The target is a putative thioesterase from Beggiatoa.

Target sequence: MTETPKKLLYRYSFPIRWSDMDALGHVNNSRYFTFMEQARIEWLDSLGMKLEGEEGPVLVKAECNYLLPIVYPATITVDTYVGKTGRSSVPFIHEIYDSQQPTKIYAQGHVVMVWVNYHMGKSLPLPDLWRQHFDA

Starting antibody Fv, with heavy chain (HC) and light chain (LC) each numbered sequentially: VH: EVQLQQSGAELARPGASVKLSCKASGYTFTDYLMQWVKQRPGQGLEWIGAINPKLDITRYIQNFKGKATLTADKSSSTAYMQLSSLASEDSAVYYCARTVLISDDPPEIYWGQGTSVTVSS VL: DIVMTQSPASLSMAIGEKVTIRCITSTDVRKYINWYQQKPGEPPKLLISETTKRAPGVPSRFSSSGYGTDFVFTIENMLSEDVADYYCLQDRKLPYTFGGGTKLEIK

Co-folded model of the target and the binder:
């Protein structure tokens, strides 16, 4: 468990799909990253933000600690936190747990995104809109 | 030691083309954006454009579209700028300057020594 | 593109006087203004980044302040070695853009 201060940004719940499972009978490990990504997208949608401009976040690092397998059917909750931001970087922390049994913790994710000019691939300072949600 | 060694002075006639080079050493060439800046005698600095050498992607300010063409050779760690259809207003010193592509630090811009281009009839 | 309006275009100052140069941006750049010094025949040299951070080796007589669209660069106690051209640059957005420059001369 990291001791780094974090702020809860958003909580999102959804049922997993049968097709998220692999031939071994539980959710494929790669799907956990999709769940975390969707949770970040839902947070952005809740702010009315669209990722359509010349600038935006790109993923530069993602890792996941797998604690328990997820088996269909299940409804999961993904909590999205922000850690200490840099000039251009945003660390997100995700906790994935069962919606009906919140002590059943499936995974914890750590994701770093960087704000860039999409065309040139050059990192740029975070926009004001993001900073006001991180610091409040 | 980081170095940006620019090619030597150019003397050209109106209507000709020149190709300037900027040889990088002492760092990982593809991790840095290479920018080009123009400075006419007694005048200020004017950004021309930049190239991402990892992706081979360029961007130009409007005034230099069609005038400047930026390329990079990853194998030799060399960036190039070709100036076409030269006119007297293209007489200037041209700088290459690099900045890191991805960083949380304030950008550190490292400049080459400059290349003088003189256009005369 | 972000337009940078730098003033004055030229300035004559006596040794020991305070130099003040202003940079106005067309859009909000927060703290992301850098100041450069350029001596004849040399490439630009970074003095200050992020409005207030002096580069290594830059004397404390150089300083800058501001936020958003209005920035001020100051040299306390001008020396003869400070004769140069000075530029502000914004690195908030691409393309990076420069102010028009200020030529600083002695008296």
């Amino acid at each position: 468990m990291t001791e780094t201060p974090k702020k809860l940004l958003y909580r999102y719940s959804f049922p997993i799909r049968w097709s998220d499972m692999d031939a071994l009978g539980h959710v494929n490990n790669s799907r956990y990253f999709t769940f975390m990504e969707q949770a970040r997208i839902e947070w952005l949608d809740s702010l009315g933000m669209k990722l359509e401009g010349e600038e935006g976040p790109v993923l530069v690092k993602a890792e996941c600690n797998y604690l328990l397998p997820i088996v269909y059917p299940a409804t999961i909750t993904v909590d999205t936190y922000v850690g200490k931001t840099g000039r251009s970087s945003v660390p997100f922390i995700h906790e994935i747990y069962d919606s009906q049994q919140p002590t059943k913790i499936y995974a914890q994710g750590h994701v770093v995104m960087v704000w860039v000019n999409y065309h040139m691939g050059k990192s740029l300072p975070l926009p004001d809109l993001w900073r006001q949600h991180f610091d409040a | 030691e980081v170095q940006l060694q620019q090619s030597g002075a150019e003397l050209a006639r109106p209507g000709a083309s020149v190709k300037l080079s900027c040889k990088a050493s002492g760092y990982t060439f593809t991790d840095y954006l290479m920018q080009w800046v123009k400075q006419r005698p007694g005048q200020g600095l004017e950004w021309i454009g930049a190239i991402n050498p990892k992706l081979d992607i360029t961007r130009y300010i409007q005034n230099f579209k069609g005038k400047a063409t930026l390329t990079a050779d990853k194998s030799s760690s060399t960036a190039y700028m070709q100036l076409s259809s030269l006119a007297s207003e293209d007489s200037a010193v041209y700088y290459c300057a690099r900045t890191v592509l991805i960083s949380d630090d304030p950008p550190e811009i490292y400049w080459g020594q400059g290349t003088s281009v003189t256009v005369s009839s | 593109d972000i337009v940078m309006t730098q003033s004055p275009a030229s300035l004559s100052m006596a040794i020991g006087e305070k130099v003040t140069i202003r940079c106005i941006t067309s859009t909000d750049v927060r703290k992301y203004i850098n100041w450069y010094q350029q001596k004849p025949g040399e490439p630009p040299k970074l003095l200050i980044s992020e409005t207030t951070k002096r580069a290594p080796g830059v004397p404390s007589r150089f300083s800058s302040s501001g936020y958003g669209t209005d920035f001020v660069f100051t040299i306390e106690n001008m020396l003869s070695e400070d004769v140069a051209d000075y530029y502000c640059l914004q690195d908030r957005k691409l393309p990076y853009t420069f102010g028009g420059g200020t030529k600083l001369e002695i008296k």

All structures and binding outcomes described here are computed rather than measured.

The first mutant carries HC Thr58Ala, in CDR-H2, and modelling suggests far poorer binding than in the starting design. HC Thr58 hydrogen bonds to target His119 through its backbone, which alanine could do equally well. The mutant, however, cannot be placed reliably on the target, so there are no new contacts to inspect, and the old one does not explain the loss. The starting design remains the incumbent, the best design so far and the parent of the next mutant.

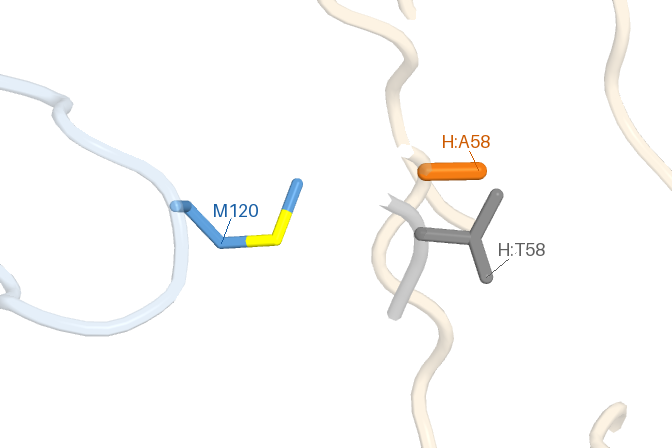
HC Thr58Ala is overlaid on the incumbent's pose near target Met120, with the old side chain in gray, the new one in orange and the target in blue. In every panel, a dashed line is a polar contact in that particular model; only those that persist from model to model count as bonds in the text.

Next comes HC Asp104Asn, in CDR-H3, and its predicted effect on affinity is severely detrimental. In the incumbent, this aspartate rests against target Gly86 and Ser89, hydrogen bonds to the backbone of target Arg87, Ser88 and Ser89, and also bonds to the Ser89 side chain. With asparagine, no dependable binding mode emerges. A run of backbone NH groups is a natural cradle for a carboxylate. Asparagine has nearly the same shape, but it lacks the charge and swaps an acceptor for a donor, which probably spoils that fit. The aspartate stays.

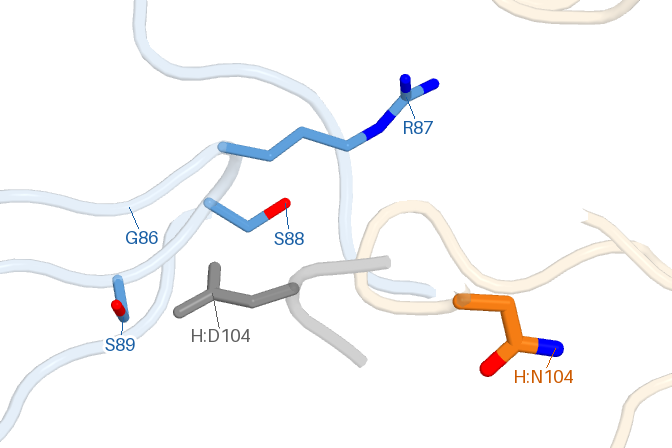
HC Asp104Asn is overlaid on the incumbent's pose beside target Gly86, Arg87, Ser88 and Ser89.

For the LC Tyr32Phe mutant, in CDR-L1, the predicted affinity holds steady. Phenylalanine lies against target Arg87 and Pro125 just as tyrosine does, suggesting that the hydroxyl adds little to what the ring provides. Nearby, LC Arg30 gains a hydrogen bond to the backbone of target Leu126, and LC Glu50 settles against target Arg87. These bring no clear net benefit, and the incumbent keeps its tyrosine.

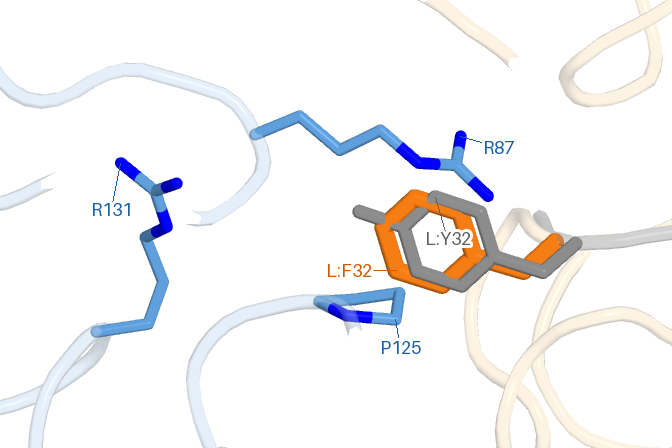
LC Tyr32Phe is shown with target Arg87, Pro125 and Arg131.

As a variant of the incumbent, HC Ser103Asn in CDR-H3 is predicted to be a weaker binder. Its backbone hydrogen bond to target Ser123 survives, but its neighbours are disturbed: HC Asp104 loses its bond to the backbone of target Ser88, and HC Pro107 no longer rests on target Arg87.

There are gains too. HC Arg59 forms a salt bridge with target Glu54, HC Thr99 trades packing for a hydrogen bond to target Lys122, and LC Arg30 bonds to the backbone of target Leu126. One reading is that the larger side chain shifts CDR-H3, at a cost these additions cannot repay. The substitution is dropped.

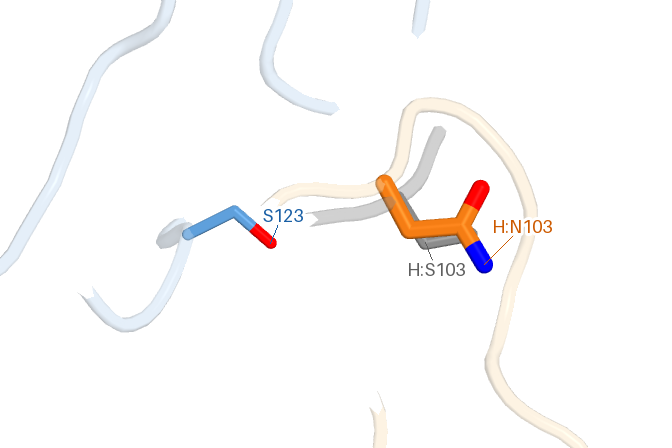
HC Ser103Asn is shown with target Ser123.

At the same position, HC Ser103Arg may render the antibody far less potent at binding than the incumbent, according to the prediction. Where serine makes its backbone bond to target Ser123, arginine yields no trustworthy complex to examine. Taken with the asparagine result, this suggests limited room, since the larger replacement does more harm, although the added charge could also matter. A residue that binds through its backbone can still have strict side-chain requirements. Serine is retained.

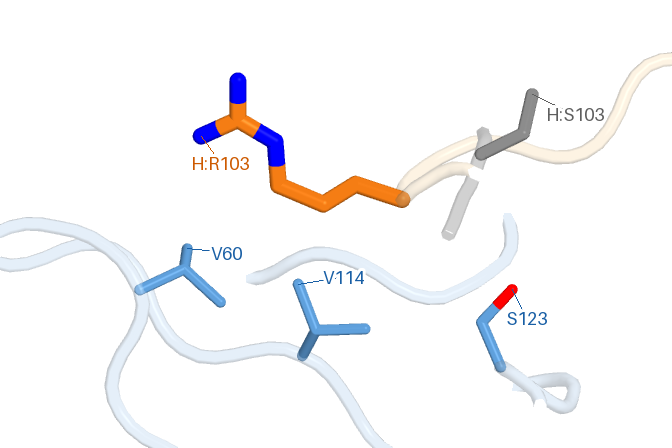
HC Ser103Arg is overlaid on the incumbent's pose among target Val60, Val114 and Ser123.

Evaluating LC Arg30Ile, in CDR-L1, suggests better predicted binding to the target. The arginine has mixed surroundings: it touches target Asp128 and Arg131, forming a salt bridge with the first while holding its positive charge close to that of the second. Isoleucine instead nestles against target Pro127 and Asp128, and the framework residue LC Tyr67 gains a hydrogen bond to that aspartate. Giving up the salt bridge plausibly pays because a repulsion disappears, a nonpolar side chain meets the proline ring, and the aspartate still has a polar partner. This mutant becomes the incumbent.

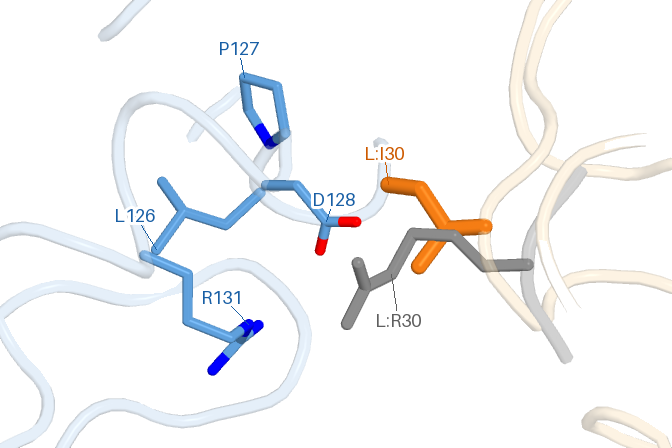
LC Arg30Ile is shown with target Leu126, Pro127, Asp128 and Arg131.

With HC Thr58Asn, no appreciable effect on affinity is expected. Asparagine makes the same backbone hydrogen bond to target His119 as threonine, and neither side chain has a steady contact of its own with the target. The unchanged interaction fits the unchanged outcome, and the incumbent stands.

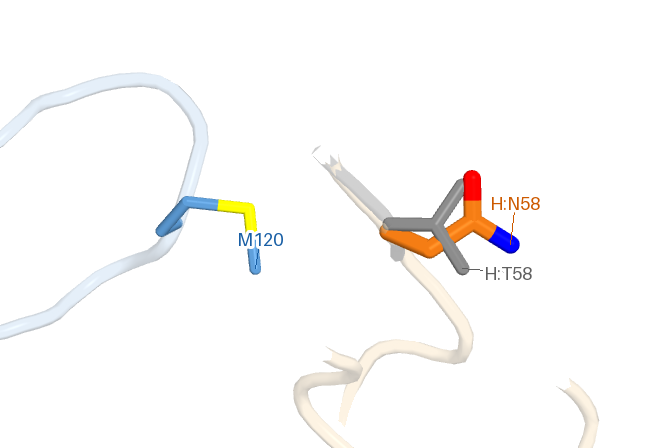
HC Thr58Asn is shown near target Met120.

For the HC Ile57His mutant, one position earlier in CDR-H2, the computed affinity improves. Isoleucine only leans on target His119, whereas histidine keeps that contact and adds a hydrogen bond to the same residue's backbone. Across the interface, LC Glu50 also gains close contact with target Arg87. The new hydrogen bond is a likely source of the benefit, since a polar side chain can satisfy a backbone group that a hydrocarbon cannot. HC Ile57His joins LC Arg30Ile in the incumbent.

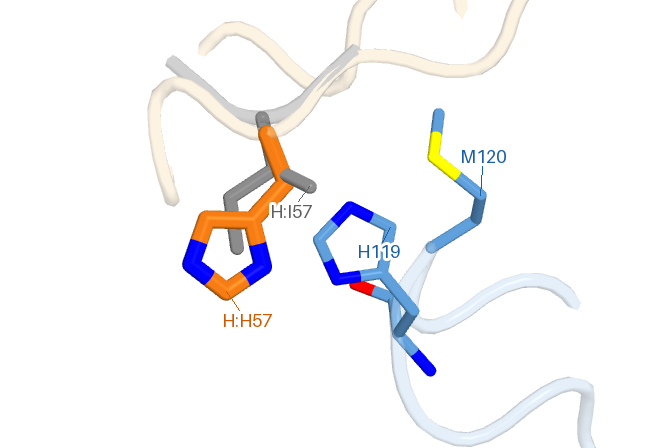
HC Ile57His is shown with target His119 and Met120.

Built on this incumbent, HC Pro106Gln in CDR-H3 is modelled as an about equally effective binder. Proline only grazes target Arg87, while glutamine reaches it with a hydrogen bond. At the same time, LC Glu50 loses its packing against that arginine. The two changes may offset each other, or an arginine already paired with LC Glu50 and LC Asp91 may gain little from another polar partner. The substitution is not kept.

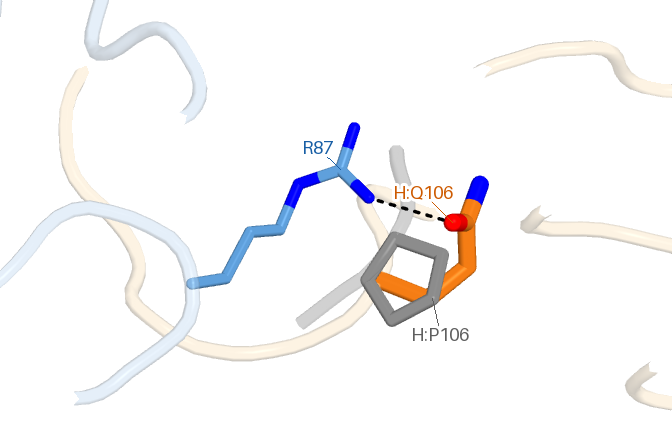
HC Pro106Gln is shown with target Arg87.

HC Leu55Ser, in CDR-H2, is expected to leave the antibody about as potent at binding as the incumbent. Leucine makes only glancing contact with target His119, and serine has no persistent contact at all. Removing a sizeable hydrophobic group at no clear cost suggests that this position lies on the rim of the interface and contributes little. The incumbent is unchanged.

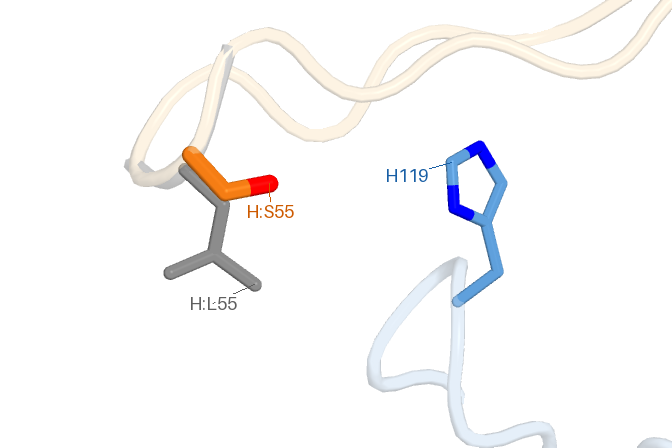
HC Leu55Ser is shown with target His119.

In the model, HC His57Ser makes the antibody neither noticeably more nor less sticky toward the target. Serine reproduces both of histidine's interactions, touching target His119 and hydrogen bonding to its backbone. This sharpens the earlier inference: two polar residues of very different size perform alike, and both offer the bond that isoleucine lacks. The ring itself appears dispensable, but with no gain from serine, histidine stays.

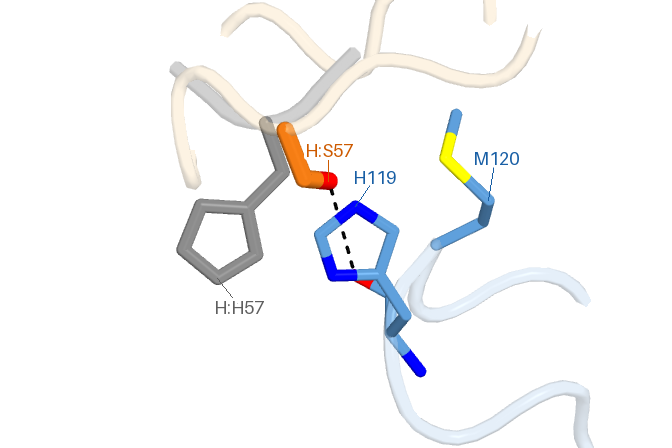
HC His57Ser is shown with target His119 and Met120.

Modelling LC Lys93Asp, in CDR-L3, suggests essentially unchanged binding. Lysine merely brushes target Glu55 and Leu124. Aspartate puts a negative charge near that glutamate, and the salt bridge that HC Arg59 makes with target Glu54 in the incumbent is lost. Both changes look unfavorable, so the contacts do not readily explain the neutral result, though water may screen charges at this edge. The substitution is not carried forward.

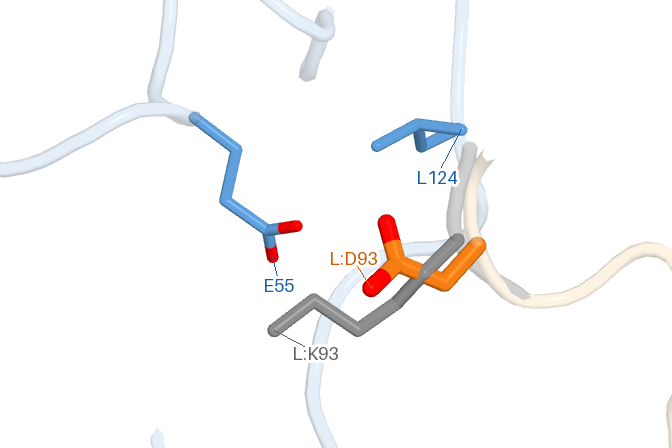
LC Lys93Asp is shown with target Glu55 and Leu124.

The next mutant pairs LC Tyr32Pro in CDR-L1 with LC Asp91Glu in CDR-L3, and the predicted effect on affinity is detrimental. Proline keeps tyrosine's contact with target Pro125 but not the one with target Arg87. Glutamate, despite having the same charge as aspartate, loses the salt bridge to that arginine and only skims target Leu124. In addition, LC Arg92 loses its packing with target Pro125, and LC Leu94 with target Lys122.

A looser hold on target Arg87 is a plausible cause, perhaps along with loop distortion by proline. Neither substitution is tested alone, so the blame cannot be divided, and both are discarded.

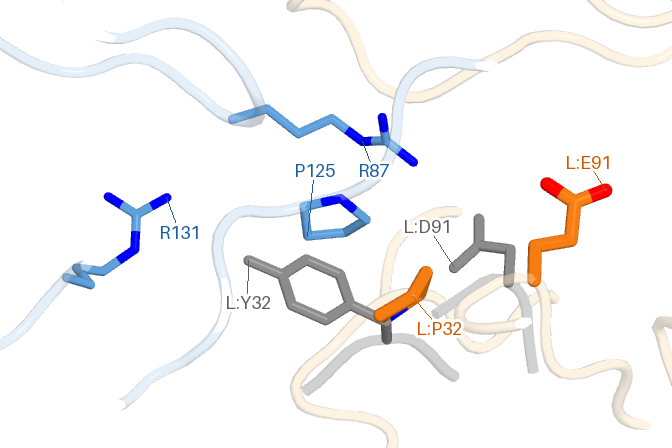
LC Tyr32Pro and LC Asp91Glu are shown with target Arg87, Pro125 and Arg131.

For the mutant combining HC Thr58Ala in CDR-H2 with HC Thr99Glu in CDR-H3, the predicted affinity improves. Alanine preserves the backbone hydrogen bond to target His119. Glutamate lies against target Lys122 as threonine does and adds a salt bridge, giving a countercharge to a lysine already flanked by HC Leu33 and LC Leu94.

That bridge is an attractive explanation, but HC Thr99Glu is not tested alone, so the gain belongs to the pair. Notice also that HC Thr58Ala by itself fares very badly in the starting design. The contacts do not explain the difference, and a verdict in one background evidently need not transfer to another. Both substitutions enter the incumbent.

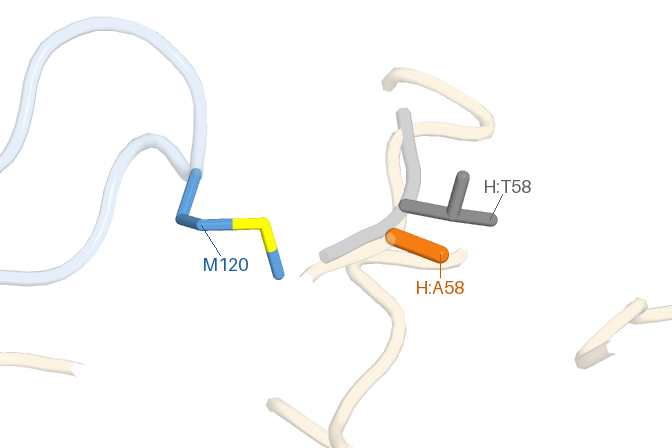
HC Thr58Ala, one of the paired substitutions, is shown near target Met120.

As a variant of the new incumbent, HC Val100Leu in CDR-H3 is predicted to bind about equally well. Both residues hydrogen bond to target Lys122 through their backbone, and the longer side chain finds no additional contact. Extra hydrophobic bulk presumably offers little when it does not meet the target, and valine stays.

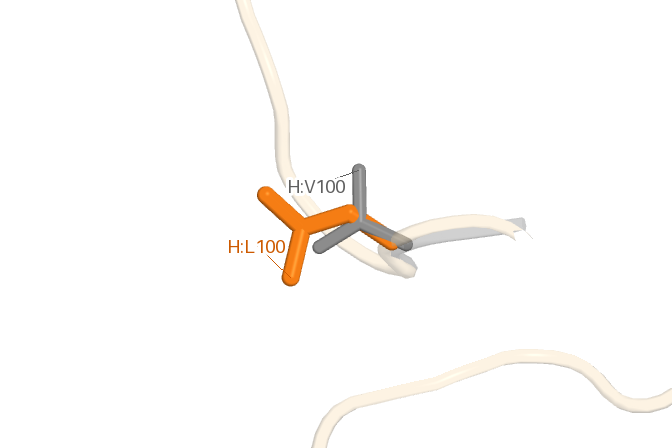
HC Val100Leu is shown with no target residue close enough to be drawn.

The best design overall is therefore the incumbent carrying HC Ile57His, HC Thr58Ala, HC Thr99Glu and LC Arg30Ile. It is predicted to bind far better than the starting design, and its interface is modelled with confidence.

Final sequence: VH: EVQLQQSGAELARPGASVKLSCKASGYTFTDYLMQWVKQRPGQGLEWIGAINPKLDHARYIQNFKGKATLTADKSSSTAYMQLSSLASEDSAVYYCAREVLISDDPPEIYWGQGTSVTVSS VL: DIVMTQSPASLSMAIGEKVTIRCITSTDVIKYINWYQQKPGEPPKLLISETTKRAPGVPSRFSSSGYGTDFVFTIENMLSEDVADYYCLQDRKLPYTFGGGTKLEIK

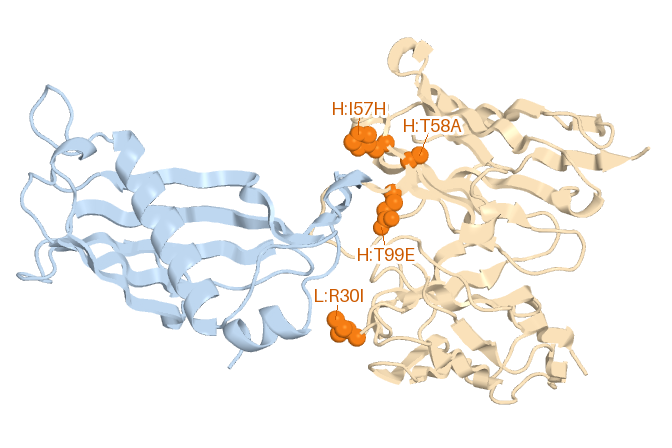
The whole final complex is shown with the target in pale blue, the antibody in pale orange and the side chains that differ from the start as orange spheres.

Against this target, the predictions favor a CDR-H3 that engages both the Gly86 to Ser89 loop and the strand bearing Lys122 and Ser123. That means aspartate at HC 104 for the loop's backbone, a small residue such as serine at HC 103, and backbone hydrogen bonds from HC 100, 101 and 103 to the strand. The best design also surrounds target Lys122 with leucines at HC 33, HC 101 and LC 94, and meets its charge with glutamate at HC 99, a choice supported only together with alanine at HC 58.

Around this core, the predictions favor a hydrogen-bonding side chain at HC 57, either histidine or serine, for the backbone of target His119, and nonpolar isoleucine at LC 30 beside target Pro127 and Asp128. They also favor keeping target Arg87 among an aromatic ring at LC 32, glutamate at LC 50 and aspartate at LC 91. The substitutions tried at HC 55, HC 100, HC 106 and LC 93 make little difference. The predictions argue against neutralizing HC Asp104, enlarging HC Ser103, leaving arginine at LC 30 near target Arg131, introducing HC Thr58Ala alone into the starting design, and stripping target Arg87 of its aromatic and aspartate partners together.